# A nanobody against a bacterial heme oxygenase

The target was a bacterial heme oxygenase, an enzyme that breaks down heme.

Target sequence: MSQADQSTMVVAMSRFVVANGMGEQVRAAFLDRPHFVDQARGFVRMEVLIPHDQPAEFWLMTWWTDEDSFRTWHRGHTFRDSHAGIPRGLKLDPKQTSLRMFNQLCR

Starting nanobody: EVQLVESGGGLVQAGGSLRLFCAASGFSVSNHAMAWLRQAPGKRREWVALITYKGRTYYAKSVKDRFTISRDNAKNTVSLQMNSLKPEDTAIYFCAKLDLYNPPDFLSWGQGTQVTVSS

Structure prediction before any mutation:
Amino acid sequence: MSQADQSTMVVAMSRFVVANGMGEQVRAAFLDRPHFVDQARGFVRMEVLIPHDQPAEFWLMTWWTDEDSFRTWHRGHTFRDSHAGIPRGLKLDPKQTSLRMFNQLCR
Amino acid sequence: EVQLVESGGGLVQAGGSLRLFCAASGFSVSNHAMAWLRQAPGKRREWVALITYKGRTYYAKSVKDRFTISRDNAKNTVSLQMNSLKPEDTAIYFCAKLDLYNPPDFLSWGQGTQVTVSS
């Protein structure tokens, strides 16, 4: 039972780069974000990181008690609403957009 | 289904005013950061105004003190009051919902409304 503590935690990292000069606006939106994810099953915490030398690059880090909890939440947020025939707005650069999963090895 | 429908555009003389409206459905405007963007012919799409979840507002330098973004939670709408319009403000204006947790679909927006400012 003790092996199921923090060493089994899962981390998800979404990395993206904001285009069209909206980097500061996205920062402001994150600072004022609703904390709705805090209510998701298995959610532990969220941290948003910005590289020192890339002011429009964001690393959205979330900690979960297990991967299934993350996948359940992630499916609910990546389900594309109907946008048929509607042009997409500020597109993130897909070459600079990624999602990576980690097992937390230690603290 | 998320939908955003912009309206209120038109032809206006330089120095005039317009108010744009954005009707949202499929989500509550009160739960998201909302923005206005614009695109002039031959130019890249640029942000214009942002209202955050907590209601703080931000503006591009080119429109600061002339444009005001606001939100009406009861009508589920976002609006953009545009004063002292210049020919450079001529563009299609888009209302956008920011989905901070879904990077591939970071912005959702409508079909836009044309604003034309004549000199």

Numbering runs sequentially along each chain and follows no antibody scheme. Nothing was assayed: every structure and every effect on binding was a model's prediction.

On the target, the site comprised a largely helical stretch from M22 to F36, strand residues F16, M46 and L60, a helix bearing W73, H77 and T78, and a loop from R88 to L92. The nanobody met the first stretch with its binding loops, CDR1, CDR2 and CDR3, and reached the other parts mainly through CDR3.

Each round made substitutions in the best design so far and was judged against it. Residues below belong to the binder unless marked as the target's.

## The helical edge and the adjoining hydrophobic surface

In the first round, the predicted effect of Y53R+L100M on binding was strongly unfavorable. Y53 had rested against target D32, R33 and P34, and L100 against target A29 and F30. The variant could not be placed reliably, so its contacts were unknown. An arginine beside target R33 might suffer charge repulsion, but either substitution could have been responsible. The starting design was retained.

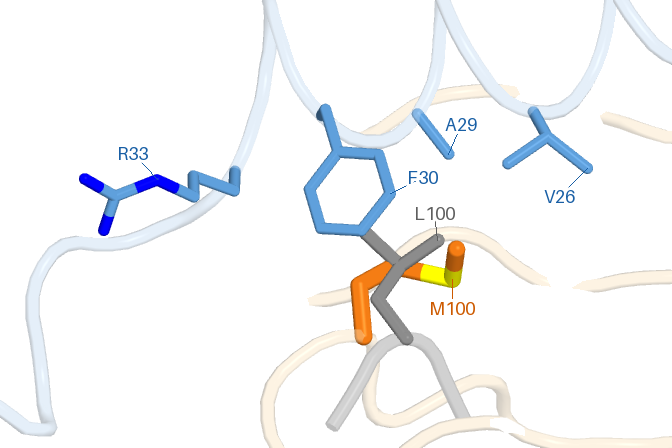
L100M beside target A29, F30 and R33, with the old side chain gray, the new one orange and target residues blue. Here and below, any dashes link polar atoms that lie close in one sampled model; the text follows the consensus of the predictions, so the two can differ.

For Y101V+S108Y, the computed binding outcome was roughly a wash. Y101 had hydrogen-bonded to target R33 and the P34 backbone while lying against target M46, W73 and H77. Valine kept only target H77, and position 108 made no lasting contact in either form. The pose shifted, shedding some contacts but bringing L100 to target R33, N102 to target L60 and P103 to target L92, which may have compensated for the missing ring. Neither substitution was kept.

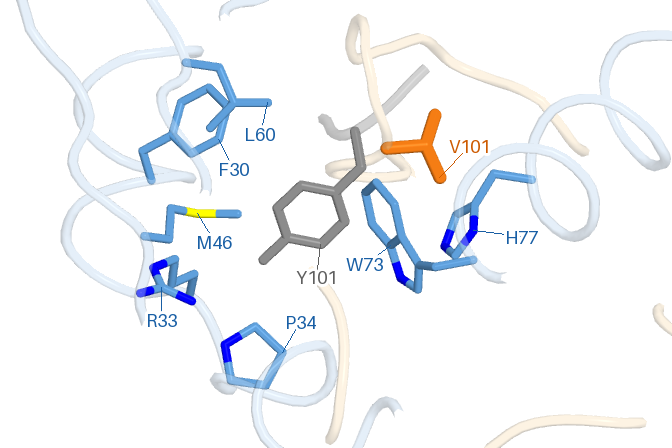
Y101V among target R33, P34, M46, W73 and H77.

Predicted affinity after N31G+Y53L stood far below that of the starting design. N31 had touched target F36, and glycine left no side chain to do so. Leucine replaced the flat ring beside target P34 with a branched surface. No dependable pose emerged, so poorer packing along this edge was only an inference.

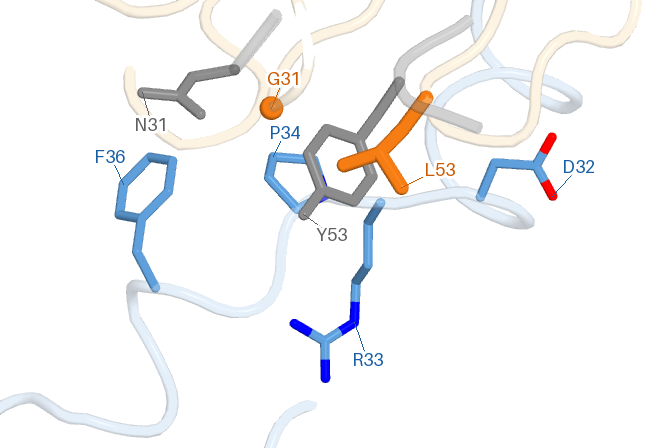
N31G+Y53L near target D32, R33, P34 and F36.

Carrying Y53K+K54Q, the modelled complex appeared far less stable and had no well-defined geometry. The pair removed both the ring at 53 and the lysine that had lain against target D32. Net charge was unchanged, which suggested that shape or the placement of charge mattered here.

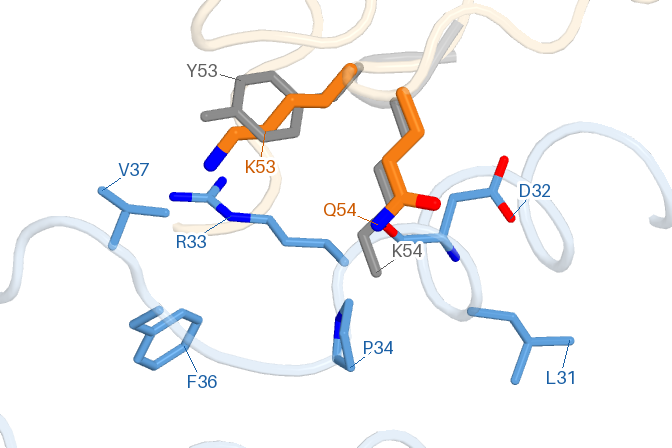
Y53K+K54Q beside target D32, R33 and P34.

The expected effect of N31F+K54M on binding was unfavorable. In principle, phenylalanine could stack on target F36, the partner of N31, but the pose was too uncertain to show this. Methionine offered a long chain like that of K54 without the positive charge that suited neighboring target D32.

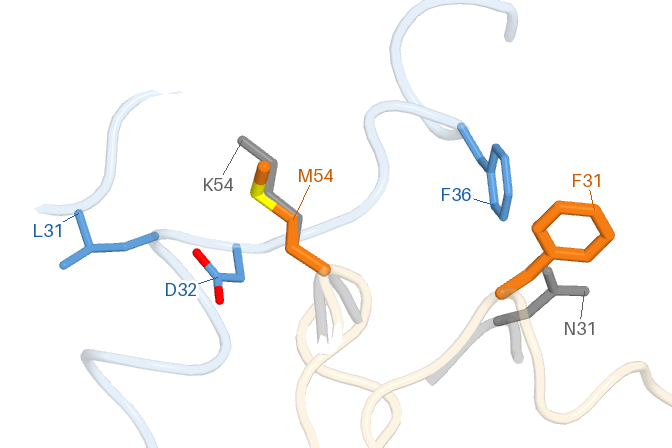
N31F+K54M with target L31, D32 and F36.

With the starting design still the reference, the computed binding outcome for N31F+L50H was a large loss, again without a trustworthy pose. L50 had leaned on target Q25, where histidine introduced a rigid, polar ring. Since the preceding round shared N31F, L50H seemed more costly than K54M in that company.

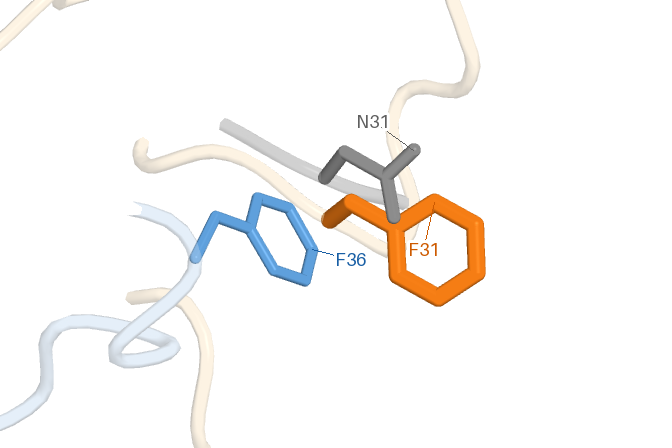
N31F next to target F36.

After N31D+L100I, predicted affinity fell below that of the starting design. Aspartate lost the contact with target F36 and only grazed target P34. Isoleucine kept target A29 and F30 and added R33, while Y101 reached target V37. Added contacts thus did not guarantee improvement, and losing target F36 may have outweighed them.

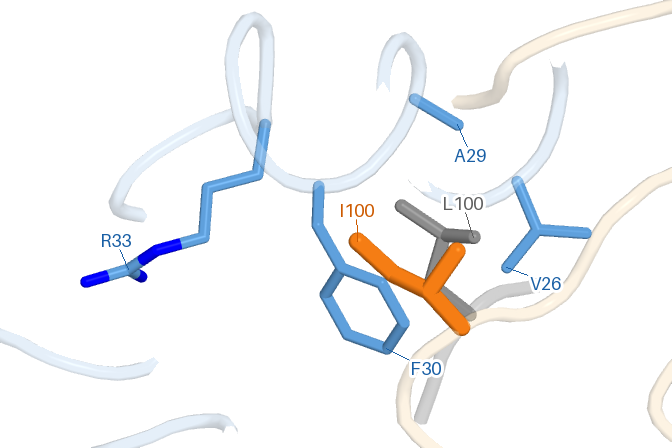
L100I against target A29, F30 and R33.

With R56N+L100Y, the modelled complex appeared less stable, and its arrangement was unresolved. Neutral asparagine could not replace the salt bridge from R56 to target D32. Tyrosine may also have been too bulky for the place leucine had occupied against target A29 and F30.

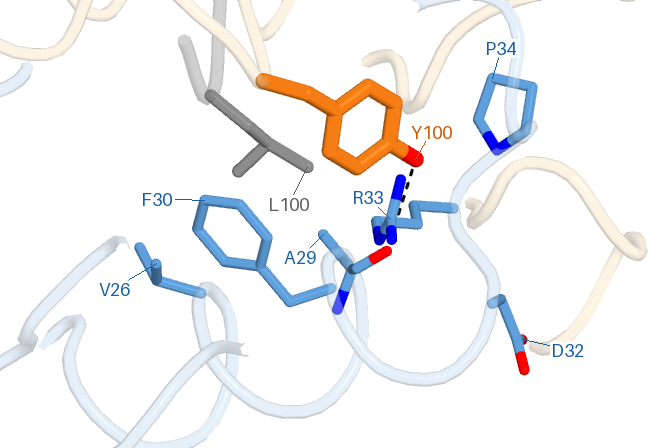
L100Y near target A29, F30, D32 and R33.

## CDR3 and the charged rim

The predicted effect of D99N+P104E on binding was favorable, and this variant became the best design so far. P104 had merely brushed target L92, whereas glutamate formed a salt bridge with target R80. Position 99 gave up a marginal contact with target H77. Elsewhere, Y53 gained target F36, and Y101 gained target L60 while losing target H77 and its hydrogen bond to target R33. In effect, a negative charge moved to where it had a partner, a plausible source of the gain.

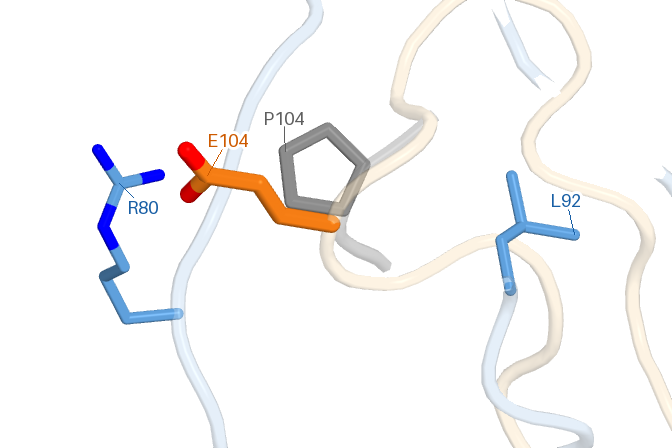
P104E with target R80 and L92.

Against this new reference, the computed binding outcome for L100P+L107A was a large loss, with no reliable placement. L100 had covered target A29 and F30, while L107 had lain against target G89 and L90, sharing a backbone hydrogen bond with the glycine. Proline may have distorted CDR3, and alanine offered much less hydrophobic surface.

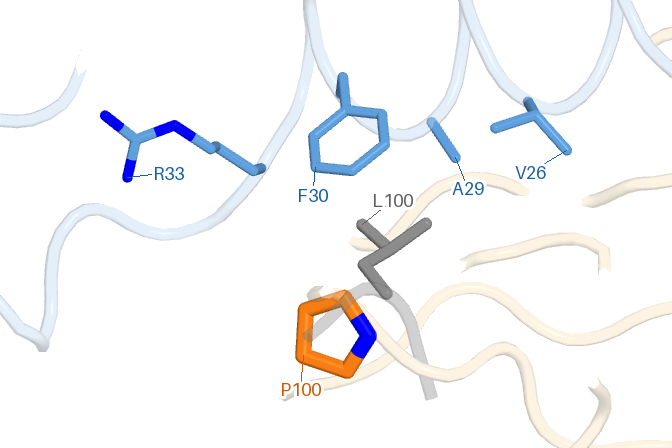
L100P near target A29 and F30, with the variant laid onto the earlier design's pose.

Predicted affinity after T52M+Y101A stood far below that of the best design so far, and the pose was uncertain. Methionine lacked the hydroxyl of T52, which had hydrogen-bonded to target D32. Alanine removed the ring seated against target F30, M46, L60 and W73. Because valine had earlier been tolerated at 101, ring loss alone was a doubtful explanation.

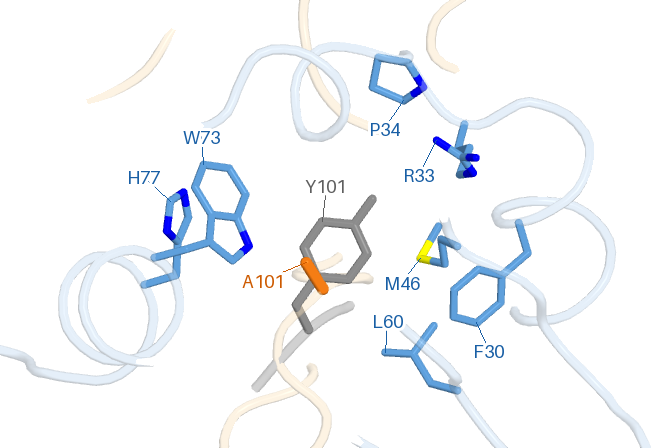
Y101A among target F30, M46, L60 and W73.

Carrying N99G+E104F, the modelled complex appeared less stable. Position 99 still had no steady partner, while phenylalanine traded the salt bridge with target R80 for contact with target T97 and S98. Despite gains at N102 and P103, Y101 lost target F30 and L60, and L107 lost its backbone hydrogen bond to target G89. This fitted a useful charge at 104, although glycine might also have loosened the loop.

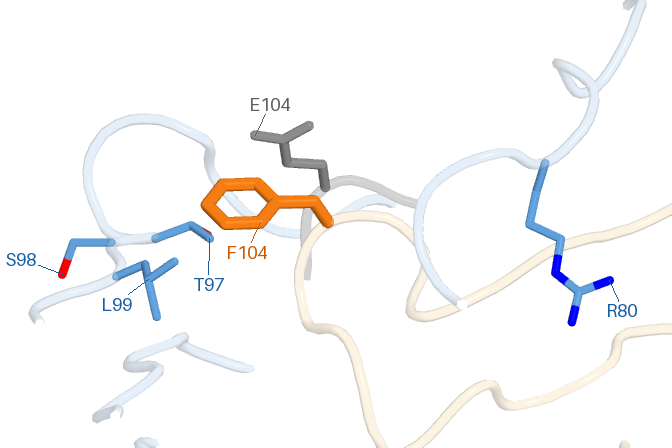
E104F beside target R80, T97 and S98.

## CDR2 and its neighbors along the helix

The expected effect of A33F+Y53E on binding was strongly unfavorable. A33 had only skimmed target A29, but there may have been little room for phenylalanine. Glutamate replaced a ring spanning target D32, R33, P34 and F36, and risked repulsion from the aspartate. Without a credible pose, neither explanation could be checked.

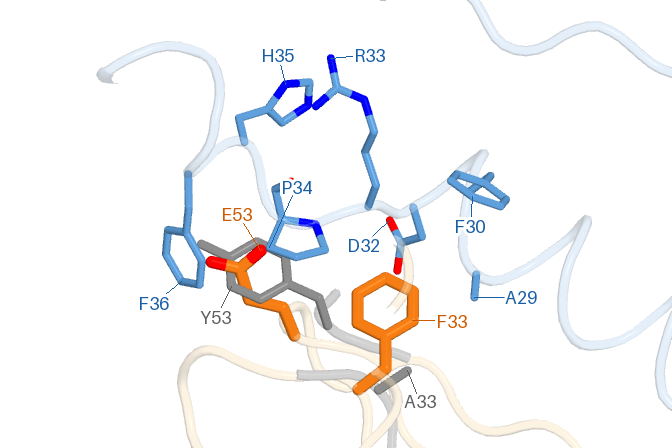
A33F+Y53E near target A29, D32, R33, P34 and F36.

For T52K+K54R, the computed binding outcome was a large loss, and the new contacts could not be established. Positive side chains might seem suited to target D32, which both original residues had touched. However, compact T52 had also fitted against target A28 while hydrogen-bonding to the aspartate, an arrangement that a long lysine probably could not reproduce.

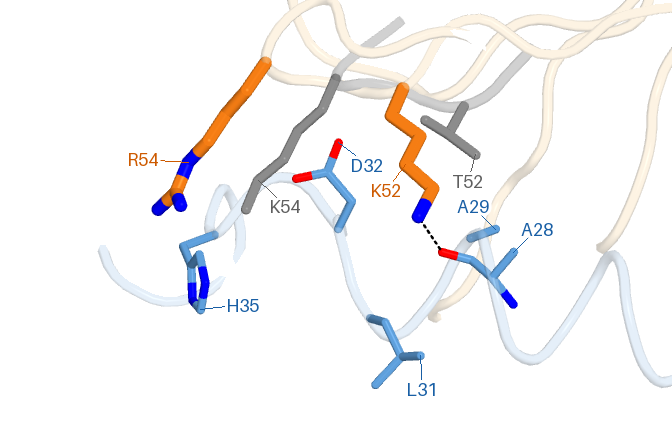
T52K+K54R beside target A28 and D32.

After L50Y+N102Q, predicted affinity lay far below that of the best design so far. Both substitutions enlarged residues already in contact, L50 with target Q25 and N102 with target T78. Crowding was a possible cause, though the variant found no convincing position on the target.

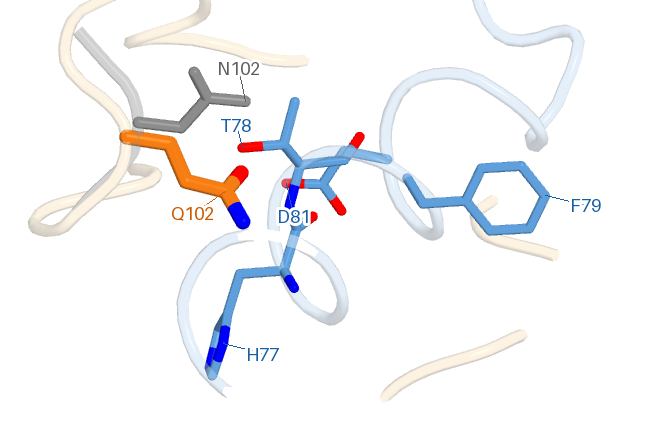
N102Q near target H77, T78, F79 and D81.

With Y53K+L100I, the modelled complex appeared less stable. Lysine kept target D32 and P34 but lost R33 and F36, while isoleucine again added target R33 to the leucine's contacts. Y101 regained its hydrogen bond to that arginine, and Y58 replaced L50 against target Q25. These adjustments apparently did not make up for the narrower coverage at 53, although isoleucine may have carried its own cost.

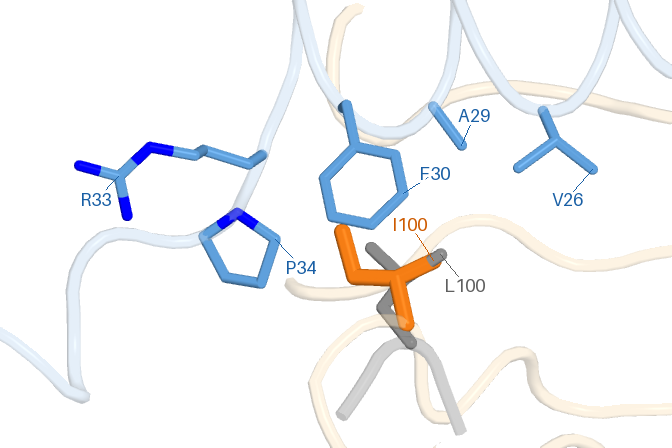
L100I with target A29, F30, R33 and P34.

## The aromatic contacts of CDR3 and CDR2

The predicted effect of Y101Q+P103N on binding was strongly unfavorable. Glutamine left target F30, M46, L60 and W73 and only grazed target R41. Asparagine found no steady partner, whereas P103 had rested on target F16 and T97. The pose shifted, and Y53, N102 and L107 also lost contacts. Polar amides seemed poorly matched to this largely hydrophobic surface.

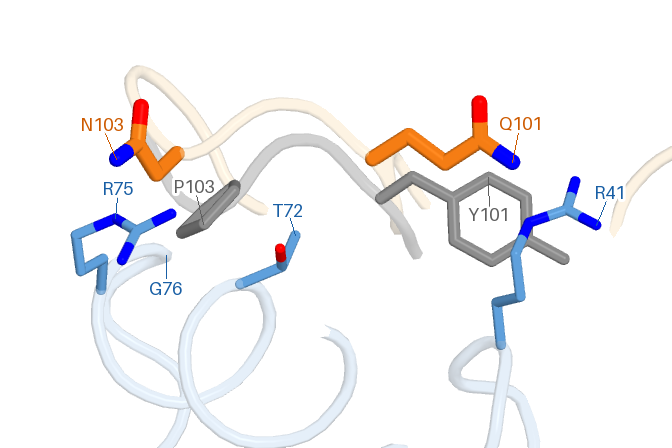
Y101Q+P103N near target R41, T72, R75 and G76, with the old binder laid onto the new pose.

The computed binding outcome for Y53H+N99D was a loss. Histidine preserved contact with target D32, R33 and P34 but not F36. The restored aspartate lightly touched target H77 and R80, and Y101 recovered its hydrogen bond to target R33. Either the smaller ring or the returning charge could have been responsible, so the earlier gain could not be credited to E104 alone.

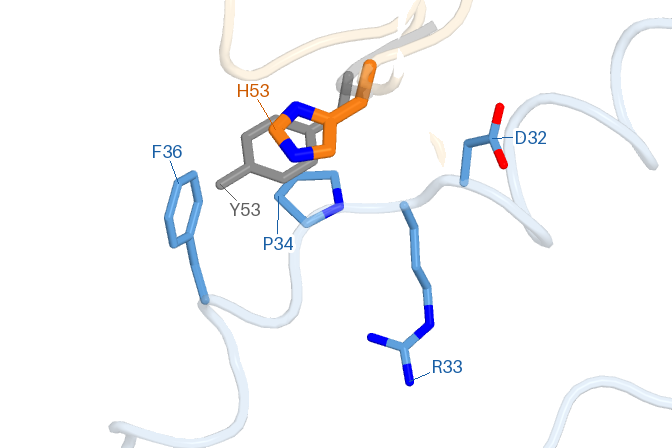
Y53H beside target D32, R33, P34 and F36.

Predicted affinity after S28T+Y101F stood above that of the best design so far, and both substitutions were kept. Position 28 had no steady contact before or after. Phenylalanine retained target F30, M46, L60 and W73 and added H77. P103 gained packing and a backbone hydrogen bond with target L92, while Y53 lost target F36, L107 its bond to target G89, and W109 target P87. Removing the hydroxyl plausibly suited the nonpolar surroundings, although Y101F was never tried alone.

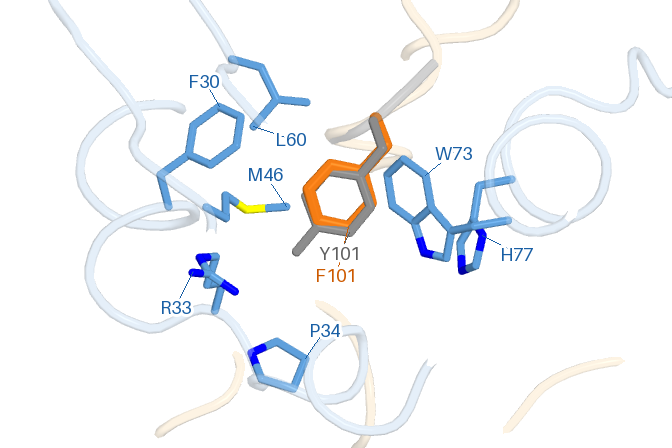
Y101F among target F30, M46, L60, W73 and H77.

## The interface as a whole

The best design overall carried S28T+D99N+Y101F+P104E. It was predicted to bind far better than the starting nanobody, through a confidently modelled interface.

Final sequence: EVQLVESGGGLVQAGGSLRLFCAASGFTVSNHAMAWLRQAPGKRREWVALITYKGRTYYAKSVKDRFTISRDNAKNTVSLQMNSLKPEDTAIYFCAKLNLFNPEDFLSWGQGTQVTVSS

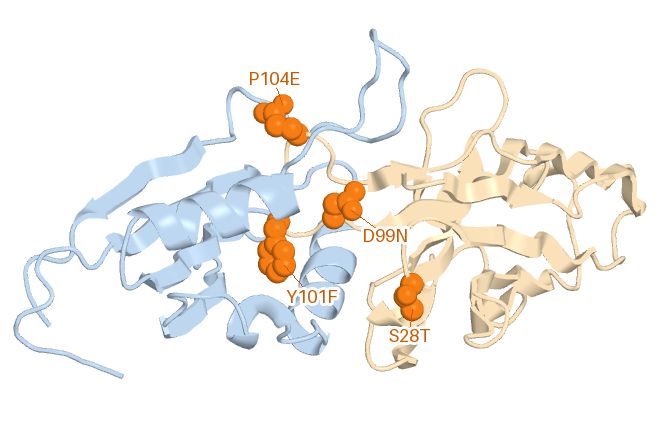
The whole final complex, with the target pale blue, the binder pale orange and side chains that differ from the start as orange spheres.

Along the helical edge, the predictions favored the original residues: a small hydrogen-bonding T52 and positive K54 and R56 around target D32, the Y53 ring against target R33 and P34, N31 beside target F36, and L50 on target Q25. Every variant that altered one of these fared worse, though always with a second substitution present.

In CDR3, they favored leucine at 100, a hydrophobic residue at 101, with phenylalanine in the best design, and proline at 103. F106, L107 and framework W109 held the target's R88 to L92 loop through packing and backbone hydrogen bonds. Neutral N99 together with acidic E104 was preferred, although the glutamate's partner changed from target R80 to target K91 in the final model, suggesting a basic neighborhood more than one fixed pairing.

The changes to avoid, by these predictions, were added bulk at 50 or 52, replacement of the tyrosine at 53, removal of positive charge near target D32, and polar amides at 101 and 103 together.